A helical minibinder for the ribonuclease P protein of Coxiella burnetii

A lone tryptophan stood out among the arginines and lysines of the binding site on the target, the protein component of Coxiella burnetii ribonuclease P. This basic surface also included strands bearing aliphatic and aromatic side chains. The 65-residue minibinder faced it with two helices. All structures were computer models, and every effect on binding was predicted from them rather than measured.

Target sequence: MEKGFSVGWRIRTTAEFRRIYAARQRIIGRYYLLYYRENEIKHSRLGVVASKRNVRKAVWRNRVRRVVKETFRIRKKDLPAFDIVVVAKASSVEADNKELYECINKLFTQLERQSKRSSSV

Starting binder sequence: QEEEEEDELEMRRLRMAFEALLQDYRRLVRNPKSGEDPKIIRELAEVLAELAKMLKEAEEEAEQQ

A model of the two together, with the target as the first chain:
Amino acid sequence: MEKGFSVGWRIRTTAEFRRIYAARQRIIGRYYLLYYRENEIKHSRLGVVASKRNVRKAVWRNRVRRVVKETFRIRKKDLPAFDIVVVAKASSVEADNKELYECINKLFTQLERQSKRSSSV
Amino acid sequence: QEEEEEDELEMRRLRMAFEALLQDYRRLVRNPKSGEDPKIIRELAEVLAELAKMLKEAEEEAEQQ
């Protein structure tokens, strides 16, 4: 069924985004907000939301999306089978790449831990 | 032009995230037995304000076009 990385690994449709948001499972980071939902396709998928209107919105948007996509590509085989939506927060405009990578890596690590131990005290 | 259509889709997805988070926030405020700490409710409110600001700024930019 899956064609490879681009199709089988991406959240694409409005209905998919709605379903993931409706699961009410989120992790809040300084620069990113992460929503997730367990899926039935045995591997993780990613959608990135980075709507921005500044003078160089394409540059900022590409940067924050690239950070998330690259981190996902590296970690995807270790991530649980979740559909994941990452929303870039306005605060990410002020962050450098190192800060963005640190933030998203922390969120993915938290996601992995929640999958394995959902009631940690 | 393709990028502009993708920008409109991204705005729609951001608005959906805002609305979903708002519903989640309202639910948690009304039903504190859900197990969420007050700190998390405050964090949700802060994120909601941030998303609302992003949506307002994007709408203002679109109107200037």

Each candidate introduced replacements into the parent sequence, meaning the best binder design up to that point.

(1) Replacements p.Glu6Arg and p.Glu50Asp were made in the binder; predicted affinity decreased sharply. Glu6, in the first helix, had formed salt bridges with target Arg61 and Arg65, while Glu50, in the second, had reached the backbone of target Ser91. No reliable pose emerged, so charge repulsion and shortened reach both remained possible causes. Neither replacement was kept.

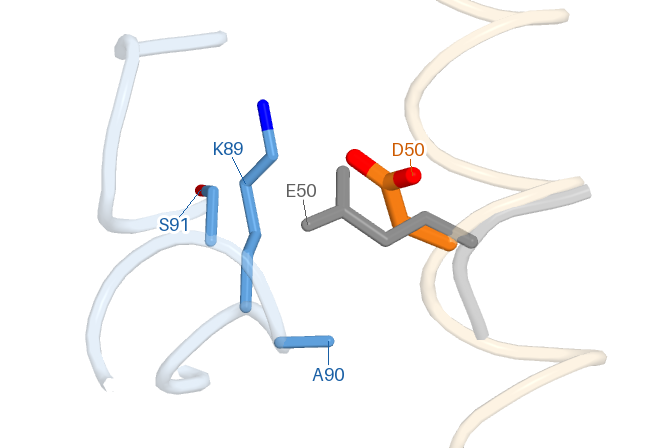
Replacement p.Glu50Asp overlaid on the parent pose beside target Lys89, Ala90 and Ser91, with the old side chain gray, the new orange and target residues blue. The close-ups each come from a single predicted structure, whose polar contacts are dashed; only those that persist from model to model count as bonds in the text.

(2) When p.Arg27Glu and p.Glu50Gln were put into the binder, predicted affinity rose. Position 27 exchanged a like-charge encounter with target Arg24 for a salt bridge, and binder Asp24 also paired with that arginine. Gln50 kept the glutamate's contacts and added hydrogen bonds to target Ser91 and the Ala90 backbone. Either change could have helped, and this candidate became the parent sequence.

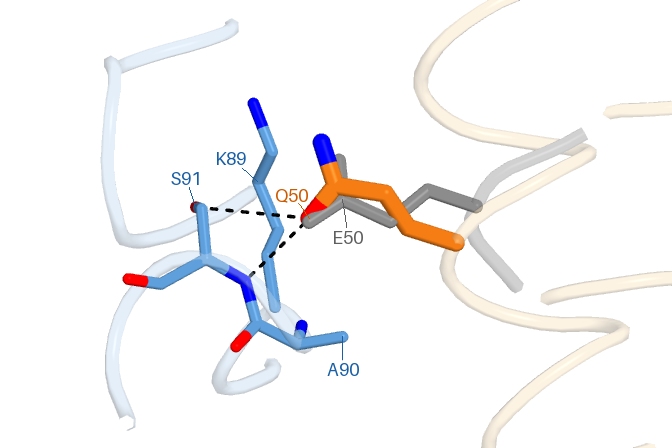
Replacement p.Glu50Gln beside target Lys89, Ala90 and Ser91.

(3) For the p.Gln50Tyr and p.Glu61Tyr candidate, binding was expected to be far weaker than that of the parent sequence. It removed the glutamine's amide and a glutamate that had hydrogen-bonded to target Asn54. The binder could not be placed with confidence, perhaps because a ring fitted poorly at position 50, and the candidate was discarded.

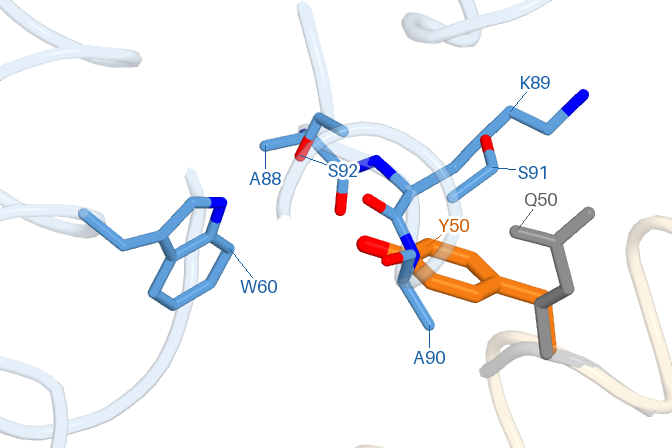
Replacement p.Gln50Tyr overlaid on the parent pose near target Trp60 and Ala88 to Ser92.

(4) The binder received p.Glu3Asn, p.Leu28Ala and p.Gln50Lys; predicted affinity decreased greatly. Glu3 had paired with target Arg53, whereas Leu28 had only grazed target Arg26. Lys50 would have brought positive charge near target Lys89, but without a dependable pose the causes could not be separated. The parent sequence stood.

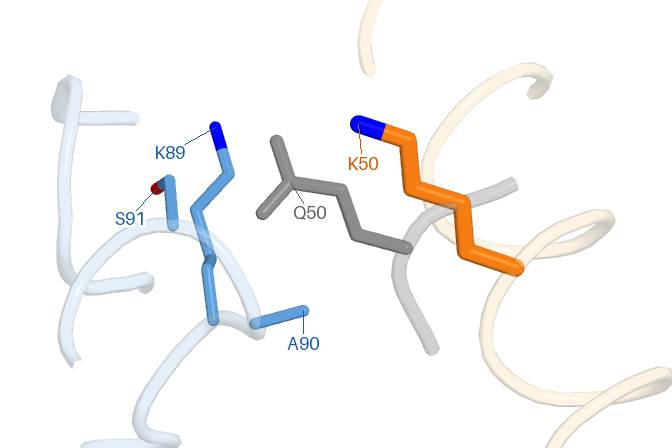
Replacement p.Gln50Lys beside target Lys89, Ala90 and Ser91.

(5) When p.Gln50Val and p.Met54Phe were introduced, computed affinity fell steeply. Both original residues had rested against target Lys89 and Ala90. Valine offered no side-chain hydrogen bonds, and phenylalanine may have been too rigid to replace methionine, although the pose was too uncertain to confirm either explanation. Both were dropped.

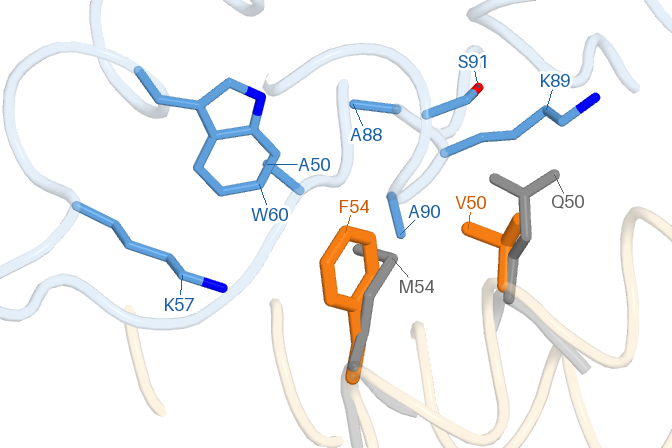
Replacements p.Gln50Val and p.Met54Phe overlaid on the parent pose near target Trp60, Lys89 and Ala90.

(6) With p.Leu9Ala and p.Glu43Trp, binding was expected to be much weaker, and the candidate was set aside. Leu9 and Glu43 had merely brushed target Thr14 and Ile28, respectively, so their contacts did not explain why no convincing complex formed. The bulk of tryptophan or the loss of negative charge may have mattered.

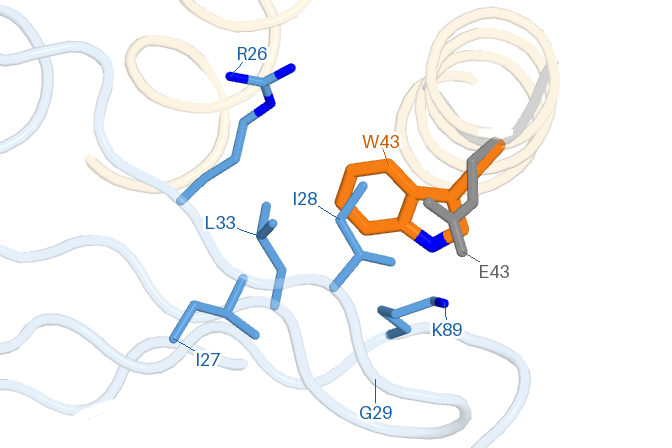
Replacement p.Glu43Trp overlaid on the parent pose near target Arg26, Ile28 and Leu33.

(7) Replacements p.Glu10Gln, p.Glu27Arg and p.Gln50Glu were combined; predicted affinity decreased, and none was retained. Gln10 lost the salt bridges to target Arg61 and Arg65 but bonded to the target backbone at Val48 as well as Ala50. The other two replacements undid candidate 2, restoring the like-charge encounter with target Arg24, which left the effect of Gln10 itself unresolved.

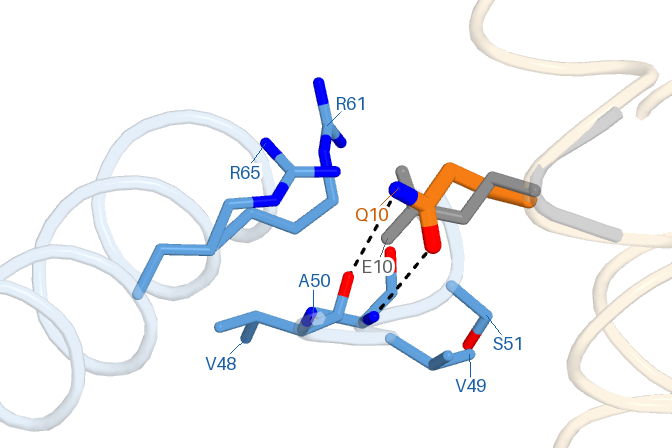
Replacement p.Glu10Gln among target Val48, Ala50, Arg61 and Arg65.

(8) When p.Leu9Ser and p.Glu27Tyr entered the binder, modelled affinity fell. Ser9 made no persistent contact, and Tyr27 lay against target Arg24 without the former salt bridge. That loss plausibly contributed, although contacts elsewhere along the first helix were both gained and lost. The parent sequence was unchanged.

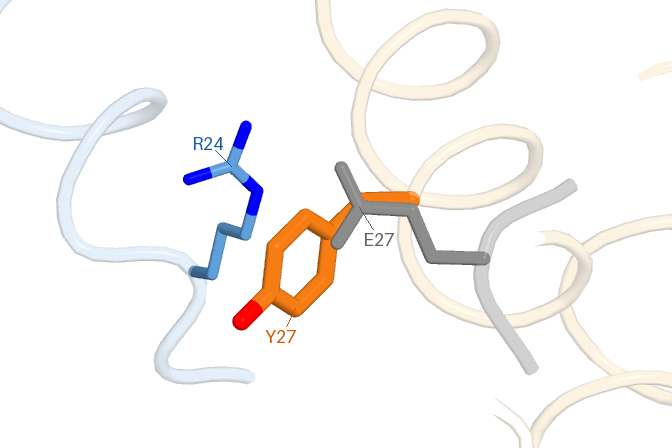
Replacement p.Glu27Tyr beside target Arg24.

(9) For p.Glu10Phe with p.Val47Trp, binding was expected to be far weaker. Glu10 had engaged target Arg61, Arg65 and the Ala50 backbone, while Val47 had sat against target Ile28 and Lys89. Large aromatic groups may have crowded these sites while removing polar bonds, but no trustworthy pose was obtained. Neither was carried forward.

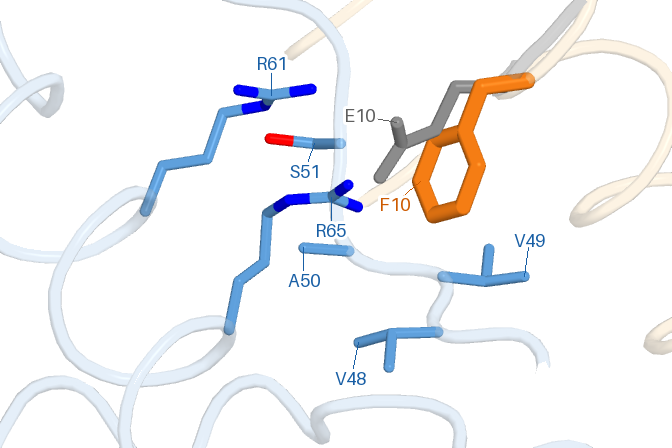
Replacement p.Glu10Phe overlaid on the parent pose near target Val49, Ala50, Arg61 and Arg65.

(10) The binder received p.Arg12Glu, p.Val47Thr and p.Met54Gln; predicted affinity increased. Glu12 settled against target Thr14, Thr47 hydrogen-bonded to target Lys89, and Gln54 preserved the methionine's packing while bonding to the target backbone at Ala88 and Ala90. The added hydrogen bonds and greater negative charge probably suited this basic surface, though no contribution was isolated. All three entered the parent sequence.

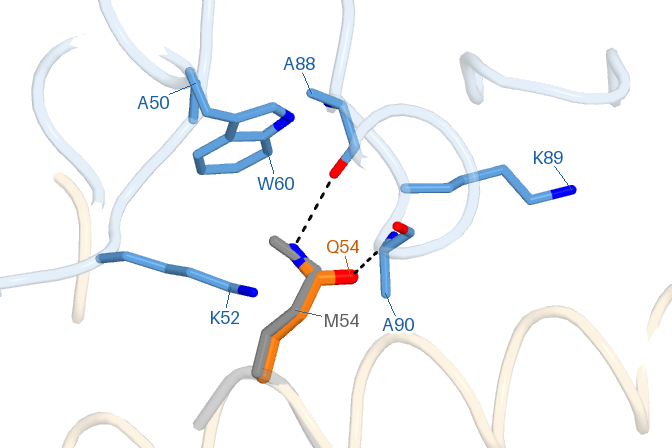
Replacement p.Met54Gln near target Trp60, Ala88, Lys89 and Ala90.

(11) When p.Arg13Leu, p.Ala20Ser and p.Leu44Met were introduced, predicted affinity roughly held. Leu13 still contacted target Phe17 and Val49 but lost hydrogen bonds to target Arg12 and Thr14. Ser20 gained one to the backbone of target Tyr21, and Met44 kept the leucine's contacts. Gains and losses may have balanced, and the parent sequence was retained.

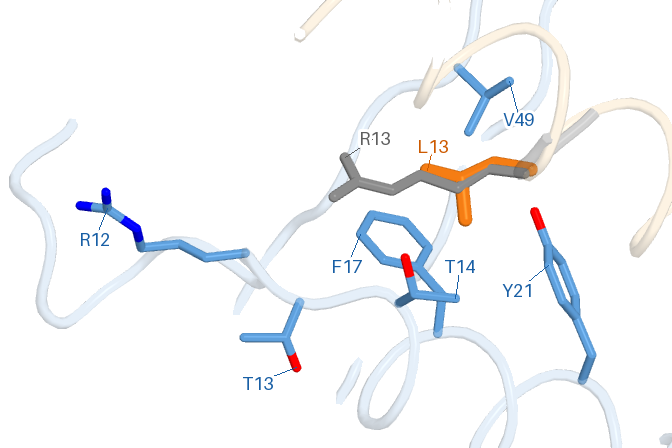
Replacement p.Arg13Leu among target Arg12, Thr14, Phe17, Tyr21 and Val49.

(12) For p.Gln23Ala with p.Leu44Met, binding was expected to be about on par with that of the parent sequence. Position 23 only skimmed target Arg24 before and after, while Met44 kept contact with target Ile28 but not Arg26. Both replacements appeared tolerated, but neither was adopted.

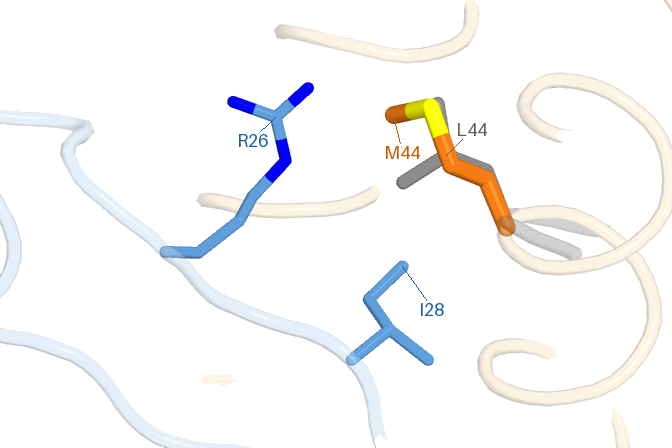
Replacement p.Leu44Met beside target Arg26 and Ile28.

(13) Replacements p.Glu10Gln and p.Glu61Tyr were combined; predicted affinity increased, giving a new parent sequence. Gln10 traded its salt bridges for hydrogen bonds to the target backbone at Val48 and Ala50. Tyr61 gave up bonds to target Asn54 and Lys57 and lay across target Lys52, Arg53 and Asn54. Each had appeared in a rejected candidate (7 and 3), suggesting that accompanying replacements or the different background accounted for those outcomes.

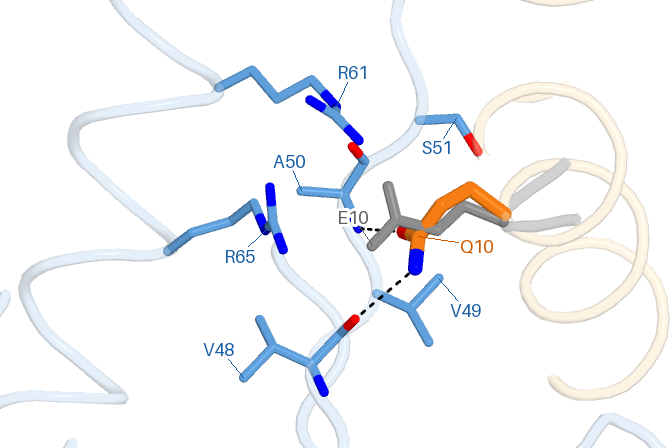
Replacement p.Glu10Gln beside target Val48 to Ser51, Arg61 and Arg65.

(14) When p.Gln54Val and p.Glu57Trp were put into the binder, computed affinity fell. Val54 lost the backbone hydrogen bonds to target Ala88 and Ala90. Trp57 reached target Trp60, Ala90 and Val93 but forfeited a salt bridge with target Arg53. The broader nonpolar contact apparently failed to repay the polar losses, and both were rejected.

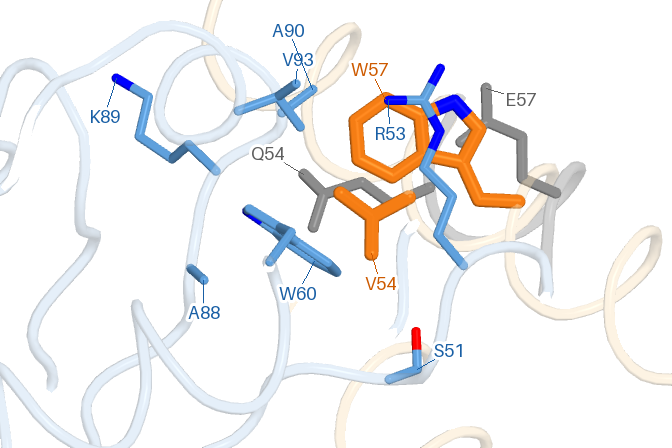
Replacements p.Gln54Val and p.Glu57Trp near target Arg53, Trp60, Ala90 and Val93.

(15) With p.Gln10Ile, p.Glu27His and p.Glu43Arg, binding was expected to be much weaker, and the parent sequence stood. Isoleucine lacked an amide for the target backbone, histidine removed the acid paired with target Arg24, and arginine added positive charge near target Ile28. Any of these could have contributed, since no bound arrangement was modelled reliably.

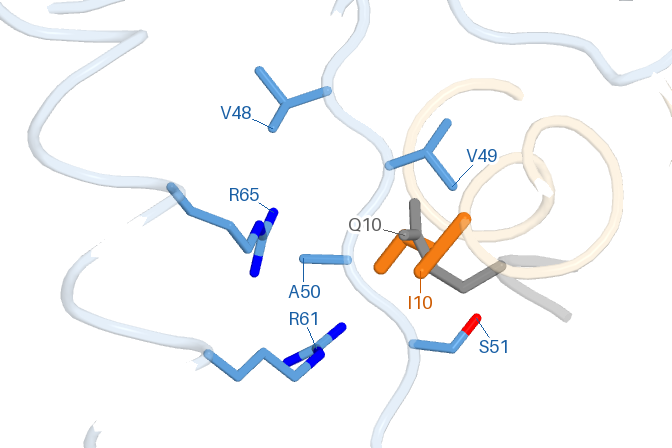
Replacement p.Gln10Ile overlaid on the parent pose beside target Val48 to Ser51.

(16) When p.Gln50His and p.Leu51Val were introduced, predicted affinity fell sharply. His50 still touched target Lys89 and Ser91 but made none of the glutamine's hydrogen bonds, and Val51 lost faint contacts with target Leu33 and Val87. The missing bonds offered a likely explanation, although first-helix contacts also shifted. Neither replacement was kept.

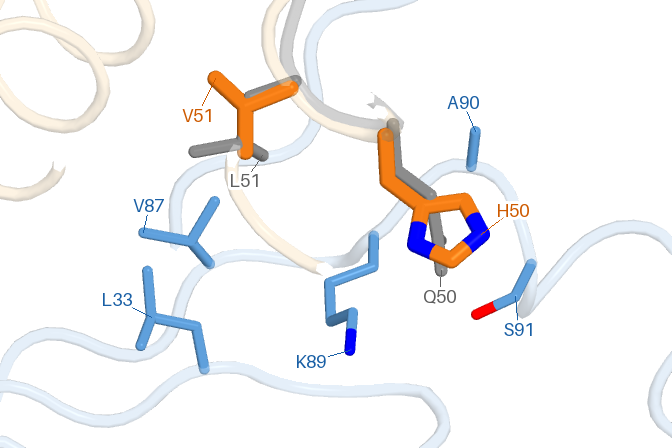
Replacements p.Gln50His and p.Leu51Val near target Leu33, Val87 and Lys89 to Ser91.

Candidate 13 was the best design overall, with a confidently modelled interface and predicted binding far stronger than at the start. It carried p.Glu10Gln, p.Arg12Glu, p.Arg27Glu, p.Val47Thr, p.Glu50Gln, p.Met54Gln and p.Glu61Tyr.

Final binder sequence: QEEEEEDELQMERLRMAFEALLQDYRELVRNPKSGEDPKIIRELAETLAQLAKQLKEAEEYAEQQ

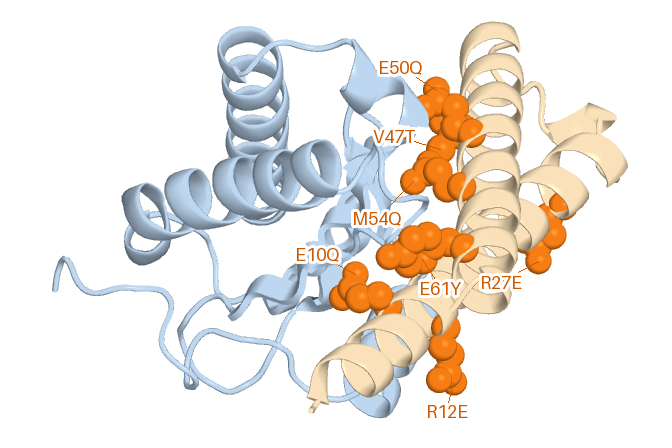
The final complex, with the target pale blue, the binder pale orange and side chains that differ from the start as orange spheres.

The predictions favored binder amides that reached the target backbone: Gln10 at target Val48 and Ala50, and Gln50 and Gln54 along target Ala88 to Ser91, with binder Thr47 bonded to target Lys89 nearby. They also favored acids facing target arginines, with binder Asp24 and Glu27 toward Arg24 and binder Glu57 toward Arg53, although the salt bridges from binder positions 10 and 61 could give way to glutamine and tyrosine. Binder positions 13, 14, 16, 17 and 20 covered the patch around target Phe17, Tyr21, Tyr35 and Val49, while leucine or methionine served at binder position 44 against target Ile28.

The predictions disfavored every candidate that replaced binder Gln50, added arginine or lysine, or placed large aromatic residues at binder positions 10, 43, 47, 50, 54 or 57. Because replacements were always tested in combination, these preferences remained inferences rather than proven effects of single residues.